How does an antibody grip a surface where opposite charges sit side by side? The target is the lysozyme inhibitor LprI N-terminal domain-containing protein from Sphingomonadales, and its largely helical site mixes arginines and glutamates with small nonpolar patches and exposed backbone. A charge that suits one residue may repel its neighbour.

Target sequence: MFILSLALLAASSTAPDPYICLGTTARAIAELREAGREPEARLLAAQSIWLDQVRPAVPGTADASLIEDARISRIDQPRRAFRRDLKRCLAQTPKPAK

Starting antibody Fv: VH: QVQLVQSGSELKKPGASVKVSCKASGYTFTDYYMHWVRQAPGQGLEWMGWIDAETGEITYADDFKGRFVFSLDTSVSTAYLQISSLKAEDTAVYYCARLLTSSAPKAYWGQGTLVTVSS VL: DIVMTQSPLSLPVTPGEPASISCKSSQSLLYEDNGRNSLAWYLQKPGQSPQLLIYWGSFRASGVPDRFSGSGSGTDFTLKISRVEAEDVGVYYCKQSKKGIAFGQGTKLEIK

Co-folded model of the target and the binder:
Amino acid sequence: MFILSLALLAASSTAPDPYICLGTTARAIAELREAGREPEARLLAAQSIWLDQVRPAVPGTADASLIEDARISRIDQPRRAFRRDLKRCLAQTPKPAK
Amino acid sequence: QVQLVQSGSELKKPGASVKVSCKASGYTFTDYYMHWVRQAPGQGLEWMGWIDAETGEITYADDFKGRFVFSLDTSVSTAYLQISSLKAEDTAVYYCARLLTSSAPKAYWGQGTLVTVSS
Amino acid sequence: DIVMTQSPLSLPVTPGEPASISCKSSQSLLYEDNGRNSLAWYLQKPGQSPQLLIYWGSFRASGVPDRFSGSGSGTDFTLKISRVEAEDVGVYYCKQSKKGIAFGQGTKLEIK
């Protein structure tokens, strides 16, 4: 049920997939914490914004579960590709509405 | 097979310097931090800090800021610990370690290098 | 800084007997956003380098027998061995990674 295909509304090839970016930022946060580092506020905020983009597509899923699912989807990505995705996801985080 | 192989034991006099090497194999060296951990004789483990093998970024634990320097040679997948102005209290086994990450929940330790500082 | 305190510091056991080691941190190791604790357990057998047993408070590392289990959250953590074997002899360390990294003082498990 909770699937959903995410053909994603045809987002352009230059727009990052919110689920990928939620997972990518969550993986980055986890890796920093395991090294004993405090994630920067910008990284934590980016994860929160990407979560807001994903949440409507999976109603009824707890935030922590959604973050963890997304993180798991990215843990097998080779590190070079992961770092490129992270840079893109941070650079293209939607600005918060006012 | 992931391996971390350290250089052999060292006997030094106070005031000298030492450089311990840690050669990594079995994984992409630049993908992980390298940690250094000290264990004085009969004592517990002390974390000294890490170096990011991709970027060269370093964090030292507070007690190890100063005479302790981490470095890399990525062309030979090797991390180094240099200790200058050696003191008798630097006598210890020094370990390099690749500690767990969320993408690789395993840890690998070198065999340790005994550095003895004695007049 | 986060101080890690283990008890007991010495733990003699008869083979086949259960063992329990406590680790307390001076600050919470829990990350509220994902429910993880930045707490690991290591074993250093005599003459060997440390080896990872447990990560995130309760997850067994690859190859670790299921007689080892970790529990607890926040500031209070426990490592249990349901039935101690001779190969379990060594020093057990807890380690936090929430603010820098710090090890507990170690608990020496010995056969009586």
């Amino acid at each position: 049920m909770f699937i959903l295909s995410l053909a994603l509304l045809a987002a352009s090839s230059t727009a990052p997939d919110p689920y990928i970016c939620l997972g990518t930022t969550a993986r980055a946060i986890a890796e920093l914490r395991e090294a004993g580092r405090e994630p920067e506020a910008r990284l934590l905020a980016a994860q929160s914004i990407w979560l807001d983009q994903v949440r409507p597509a999976v109603p009824g899923t707890a935030d922590a579960s959604l973050i963890e699912d997304a993180r798991i989807s990215r843990i097998d990505q080779p590190r070079r590709a992961f770092r490129r995705d992270l840079k893109r996801c941070l650079a293209q985080t939607p600005k918060p509405a006012k | 097979q992931v391996q971390l192989v350290q250089s052999g034991s060292e006997l030094k006099k106070p005031g000298a310097s030492v450089k311990v090497s840690c050669k990594a194999s079995g994984y992409t060296f630049t993908d992980y931090y390298m940690h250094w951990v000290r264990q004085a004789p009969g004592q517990g483990l002390e974390w000294m800090g890490w170096i990011d093998a991709e970027t060269g970024e370093i964090t030292y634990a507070d007690d190890f800021k100063g005479r302790f320097v981490f470095s890399l040679d990525t062309s030979v997948s090797t991390a180094y610990l240099q200790i200058s102005s050696l003191k008798a209290e630097d006598t210890a086994v020094y370990y390099c370690a690749r500690l767990l990450t969320s993408s690789a929940p395993k840890a690998y330790w070198g065999q340790g290098t005994l550095v003895t500082v004695s007049s | 800084d986060i101080v890690m305190t283990q008890s007991p510091l010495s733990l003699p056991v008869t083979p086949g007997e259960p063992a329990s080691i406590s680790c307390k941190s001076s600050q919470s190791l829990l990350y509220e956003d994902n429910g993880r604790n930045s707490l690991a357990w290591y074993l250093q057998k005599p003459g060997q380098s440390p080896q990872l047993l447990i990560y995130w408070g309760s997850f067994r590392a690859s190859g670790v027998p299921d007689r080892f289990s970790g529990s607890g959250s926040g500031t209070d953590f426990t490592l249990k061995i349901s039935r101690v074997e001779a190969e379990d002899v060594g020093v057990y360390y807890c380690k936090q990674s929430k603010k820098g990294i710090a090890f507990g003082q170690g608990t020496k498990l010995e056969i009586k």

HC and LC mark the binder's heavy and light chains, each numbered sequentially, and target residues are called the target's. All structures and binding outcomes here come from computation, not measurement.

At the start, HC D52, HC E54, HC E57 and LC D33 pair with target arginines, while both CDR3 loops gather around the target's E34. This design is the first running best.

What does HC L100→A + HC T101→S + HC S102→T + LC S97→T do?

Result: Predicted affinity is higher, and all four swaps enter the running best. HC A100 gives up most of leucine's packing against the target's E34, and HC 101 still only grazes it. HC T102 keeps the backbone hydrogen bond to E34 and adds packing against the target's E34 and R71. LC T97 still rests on E34 and gains a hydrogen bond to the target's R33 backbone. Threonine's extra methyl may improve the fit, though no swap can be credited alone.

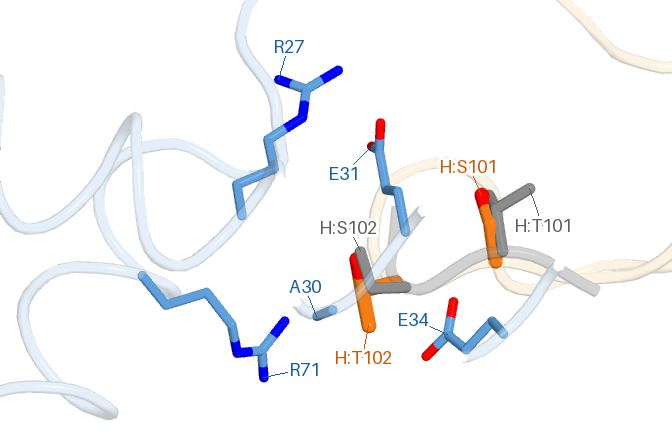
HC S102→T and HC T101→S near the target's A30, E31, E34 and R71, with old side chains gray, new ones orange and target residues blue. Each close-up shows one of several predicted models, with close polar atoms joined by dashes; some don't hold up in repeat predictions, and the text doesn't count them.

How does HC Y33→R + HC S103→K + LC T97→R + LC K99→G fare?

Result: It ranks far lower. The variant has no reliable pose, so only the old contacts can guide us. HC Y33 lies against the target's A35 and hydrogen-bonds to its R37, where an arginine would bring like charges together. Hydrogen bonds from HC S103 to the target's E31 and from LC T97 to its R33 are also at risk, whereas LC K99 has little contact to lose.

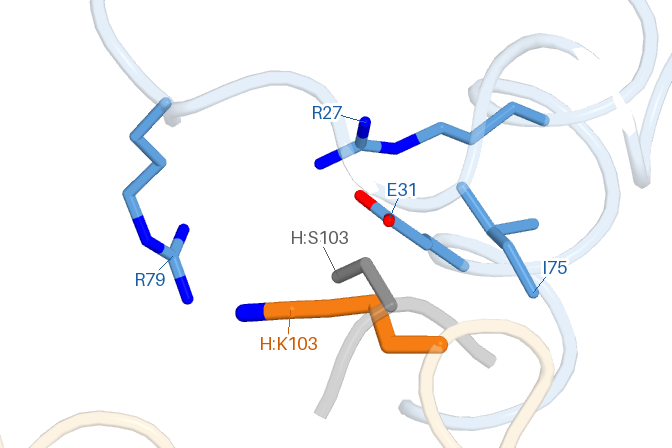
HC S103→K with the target's R27, E31, I75 and R79.

What about HC Y33→M + LC I101→S?

Result: The pair is predicted to destabilize the complex greatly, and no dependable pose emerges. Both original residues cover the target's A35. Methionine lacks tyrosine's ring and hydroxyl, and serine is smaller and more polar than isoleucine, so that nonpolar patch probably loses its cover.

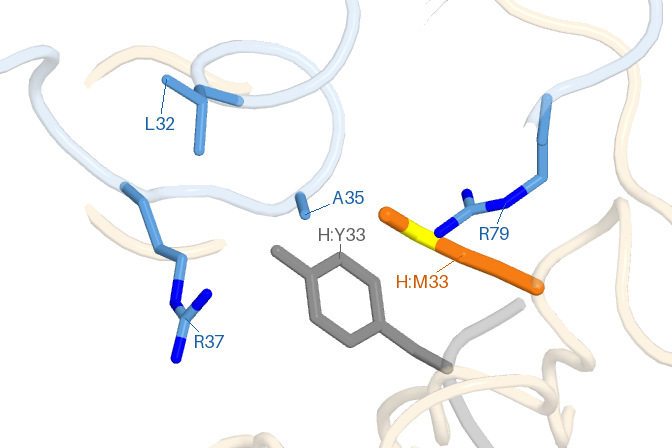
HC Y33→M with the target's L32, A35 and R37.

Where does HC W50→R + HC T102→N lead?

Result: This is expected to be a much weaker binder, with its placement unresolved. HC W50 hydrogen-bonds to the target's A35 backbone and leans on its R37, which arginine could repel. Asparagine at HC 102 also lacks the branched shape that fits against the target's E34 and R71.

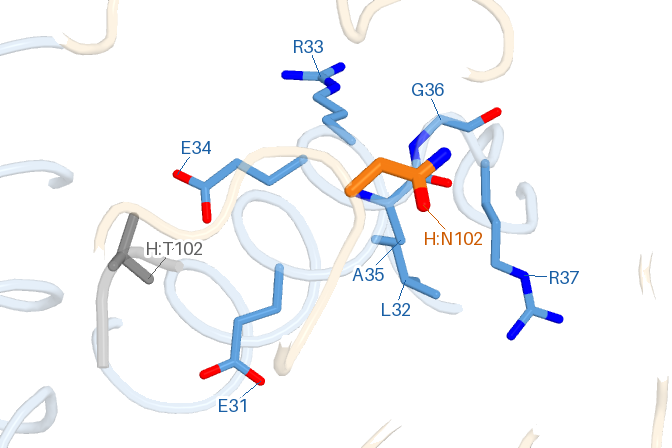
HC T102→N, laid onto the earlier pose, near the target's E31, R33, E34 and A35.

What happens with HC E57→G + HC S101→M + LC Y31→V + LC D33→N?

Result: Predicted affinity is far lower, and the pose is uncertain. The swaps remove the charges that pair HC E57 with the target's R37 and LC D33 with its R33, along with the LC Y31 ring that rests on R33. Those losses seem a sufficient explanation, leaving the effect of methionine at the lightly engaged HC 101 unknown.

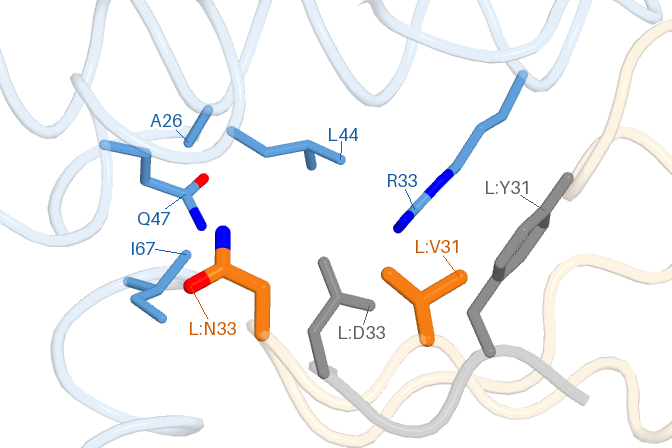
LC D33→N and LC Y31→V, laid onto the earlier pose, near the target's R33, L44 and Q47.

How does the complex respond to HC T102→P + LC W56→F + LC G100→T + LC I101→L?

Result: It ranks much lower and finds no convincing pose. Proline has no backbone NH and restricts the loop that meets the target's E34. Phenylalanine cannot make LC W56's hydrogen bond to that glutamate. A side chain at LC 100 may disturb the backbone pairing with the target's G36, and leucine reshapes the contact with its A35. Any of these could be responsible.

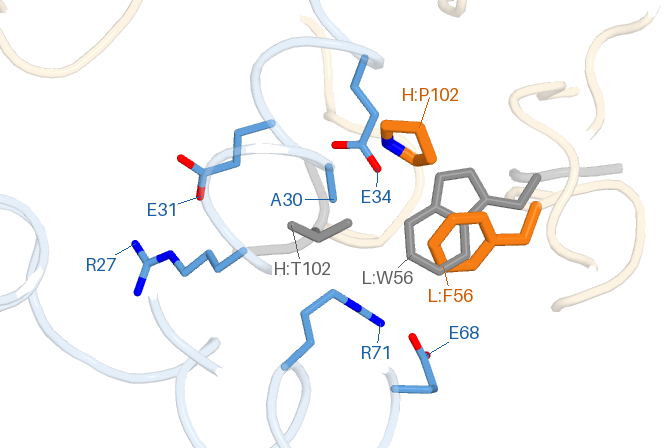
HC T102→P and LC W56→F, laid onto the earlier pose, near the target's E31, E34 and R71.

And HC Y33→K + LC I101→T?

Result: A much weaker binder is expected, without a trustworthy pose. Lysine would put positive charge beside the target's R37, while threonine offers its A35 less nonpolar surface than isoleucine. The same two positions changed in step 3, so their roles remain entangled.

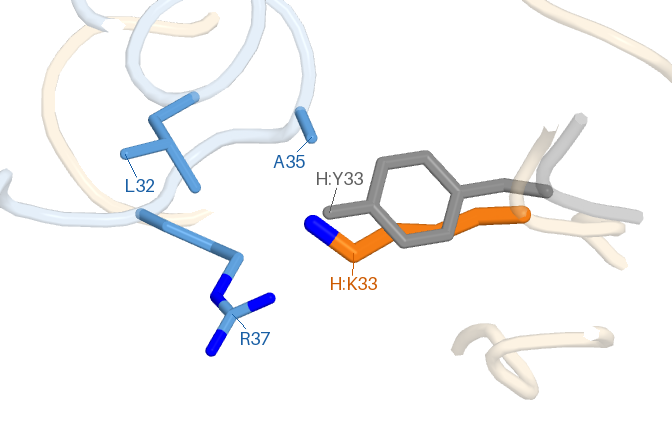
HC Y33→K, laid onto the earlier pose, with the target's L32, A35 and R37.

What comes of HC T102→H + HC S103→R + LC W56→T + LC I101→E?

Result: These swaps are predicted to destabilize the complex severely, leaving the pose undetermined. Larger residues replace the pair that meets the target's E31 and E34, and LC 56 loses the ring that contacts its E34 and R71. Glutamate at LC 101 would press a charge against the target's nonpolar A35. The group's outcome cannot be pinned on any one member.

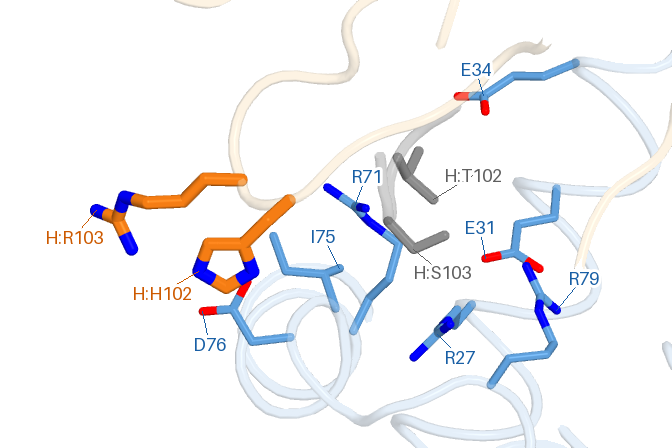
HC T102→H and HC S103→R, laid onto the earlier pose, near the target's E31, E34, I75 and D76.

What is the effect of HC S103→N + LC I101→R?

Result: The design ranks far lower, with no credible pose. Asparagine could in principle preserve serine's hydrogen bond to the target's E31. Arginine is the likelier culprit, since it puts a long, charged chain where isoleucine fits against the target's A35.

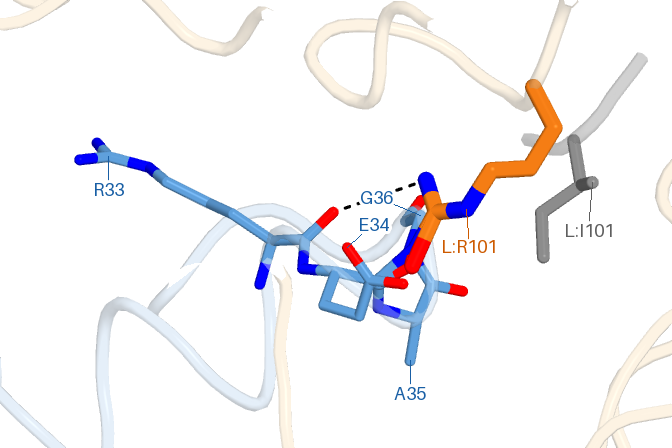
LC I101→R with the target's R33, E34, A35 and G36.

What does HC S101→V do on its own?

Result: It is predicted to stabilize the complex and joins the running best. Serine only brushes the target's E34, whereas valine makes a backbone hydrogen bond to it, suggesting that the side chain acts by repositioning the loop. Meanwhile HC T102 stops packing on the target's R71, and the hydrogen bonds from HC S103 to its E31 and from LC W56 to its E34 disappear. The contacts alone do not explain why this trade pays.

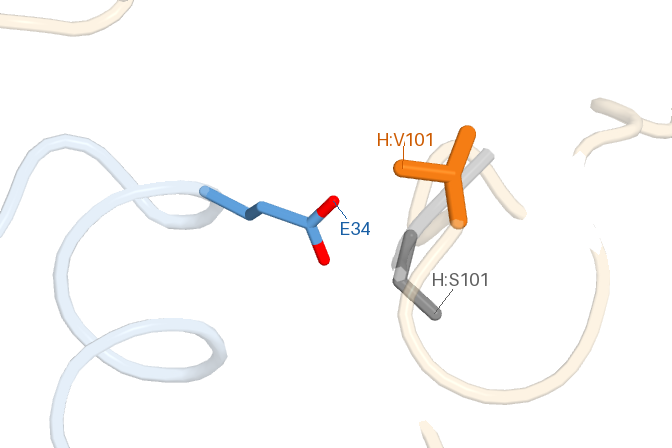
HC S101→V beside the target's E34, with the old binder laid onto the new pose.

How about LC D33→N + LC G100→V?

Result: Predicted affinity is much lower, and the binding geometry is unclear. Asparagine keeps aspartate's size but cannot form its salt bridge with the target's R33. Valine may crowd the close backbone approach to the target's G36 that glycine allows.

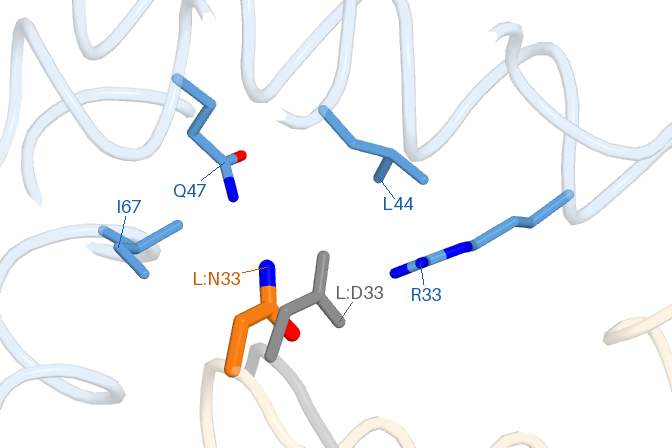
LC D33→N, laid onto the earlier pose, near the target's R33, L44 and Q47.

Where does HC T102→V + HC S103→D rank?

Result: It ranks far lower, and no pose can be trusted. HC T102 now nestles against the target's A30, E31 and E34, with a backbone hydrogen bond to its R71. Valine keeps the shape but removes a hydroxyl beside two carboxylates. Aspartate, replacing a serine that skims the target's I75, may be repelled by its nearby E31.

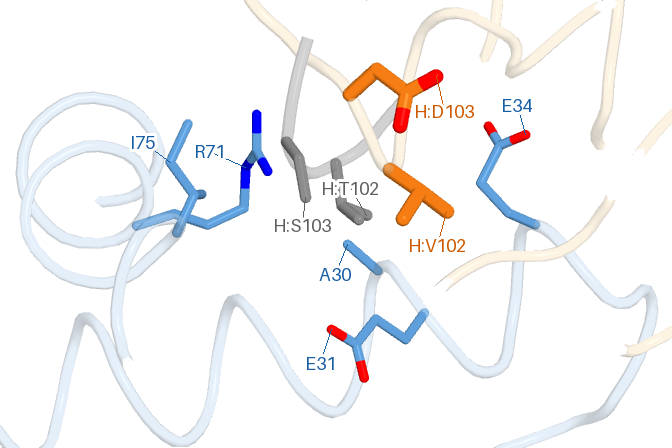
HC T102→V and HC S103→D with the target's A30, E31, E34, R71 and I75.

What follows from HC D31→Y + HC Y33→G?

Result: The variant is expected to be a far weaker binder and has no settled pose. Glycine strips away the side chain that contacts the target's A35 and R37. HC D31 touches the target's R79 only lightly here, but exchanging its charge for a bulky ring could also cost something.

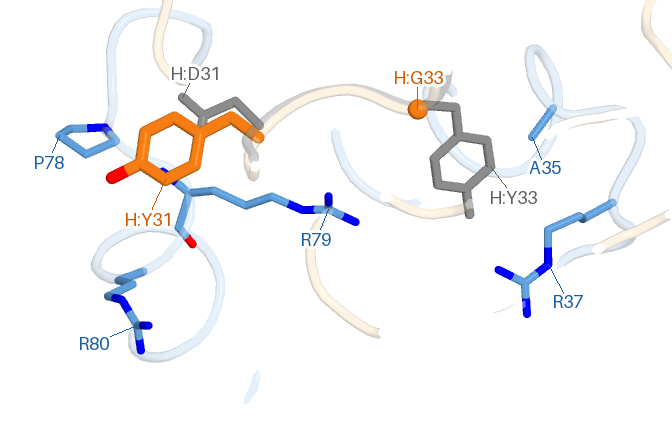
HC D31→Y and HC Y33→G, laid onto the earlier pose, near the target's A35, R37 and R79.

What does HC E54→D + HC S103→R bring?

Result: A stronger binder is expected, and both swaps are kept. The shorter HC D54 retains the salt bridge to the target's R83 but loses its R79. HC R103 reaches much farther than serine, packing on the target's I75, hydrogen-bonding to its I72 backbone and pairing with its D76. That reach plausibly outweighs the losses, which include HC T102's contacts with the target's A30 and R71. The same arginine appeared in step 8, where its companions may have masked a benefit.

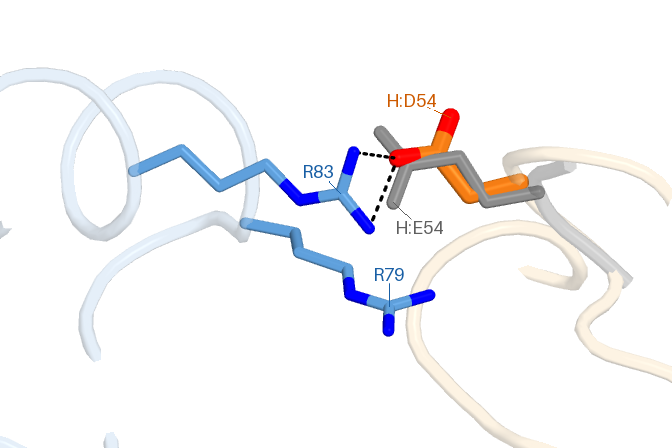
HC E54→D with the target's R79 and R83.

What about HC D31→A alone?

Result: This single swap is predicted to destabilize the complex sharply, and the pose becomes unreliable. In the running best, HC D31 packs against the target's R79 and hydrogen-bonds to its backbone. Alanine, like the tyrosine of step 13, lacks the carboxylate, which suggests that this group helps anchor the arginine-rich edge.

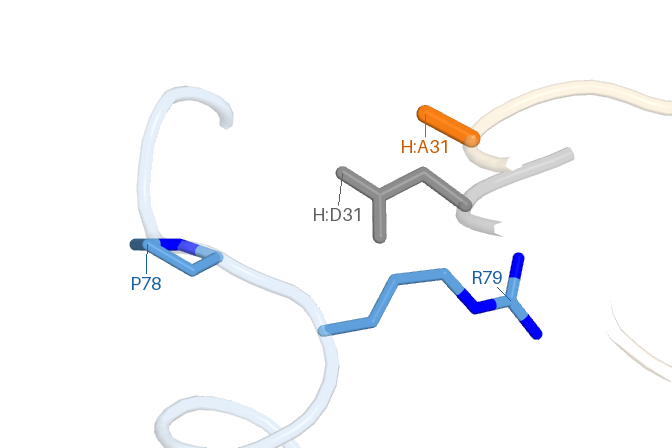
HC D31→A with the target's P78 and R79.

How does HC A104→G + LC N34→T compare?

Result: It ranks higher, and both swaps are carried forward. HC 104 has no lasting target contact before or after. LC 34 trades packing on the target's I67 for glancing contacts with its R33, A64 and I67. Elsewhere, HC T102 regains the target's A30 and R71, HC R103 hydrogen-bonds to its I75 backbone, and LC W56 leaves its R71. Glycine may let CDR-H3 settle differently, but the swaps are not tested separately.

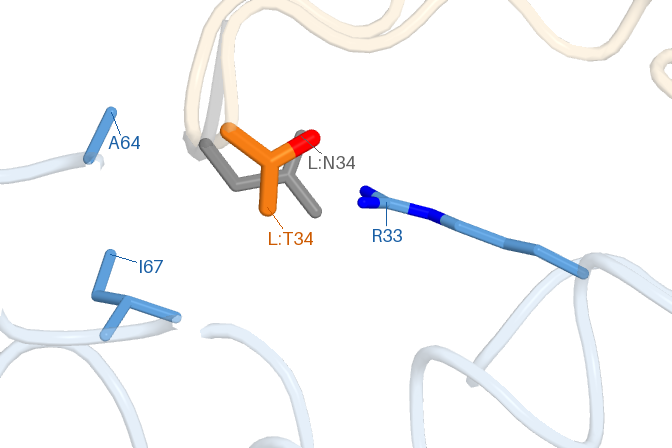
LC N34→T with the target's R33, A64 and I67.

The overall best combines steps 1, 10, 14 and 16. It ranks far higher than the start, though its predicted interface carries only moderate confidence.

Final design: VH: QVQLVQSGSELKKPGASVKVSCKASGYTFTDYYMHWVRQAPGQGLEWMGWIDADTGEITYADDFKGRFVFSLDTSVSTAYLQISSLKAEDTAVYYCARLAVTRGPKAYWGQGTLVTVSS VL: DIVMTQSPLSLPVTPGEPASISCKSSQSLLYEDTGRNSLAWYLQKPGQSPQLLIYWGSFRASGVPDRFSGSGSGTDFTLKISRVEAEDVGVYYCKQTKKGIAFGQGTKLEIK

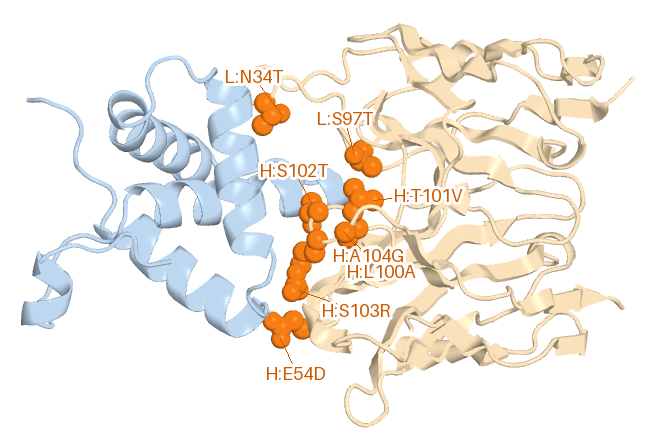
The whole final complex, target pale blue and binder pale orange, with side chains that differ from the start as orange spheres.

So what does this target want? The predictions favor acids facing its arginines: HC D31 at R79, HC D52 and HC D54 around R79 and R83, HC E57 at R37, and LC D33 at R33, beside the LC Y31 ring. LC R36 supplies the opposite charge for the target's E68. Around the target's A35 to R37 stretch, they favor aromatic hydrogen-bond donors at HC Y33 and HC W50, nonpolar LC I101, and glycine at LC 100.

At the target's E34, the preferred residues are compact and branched: HC V101, plus HC T102 and LC T97 with their hydroxyls. HC R103 offers a long donor that ends up bonding to the target's I75 and Q77 backbone, despite lying near the like charge of its R27.

The predictions argue against removing the acids, placing positive charge next to the target's R37, uncovering its A35 or crowding its G36. Only HC V101 and HC D31 are supported by single swaps, so the other preferences rest on modelled contacts and grouped changes.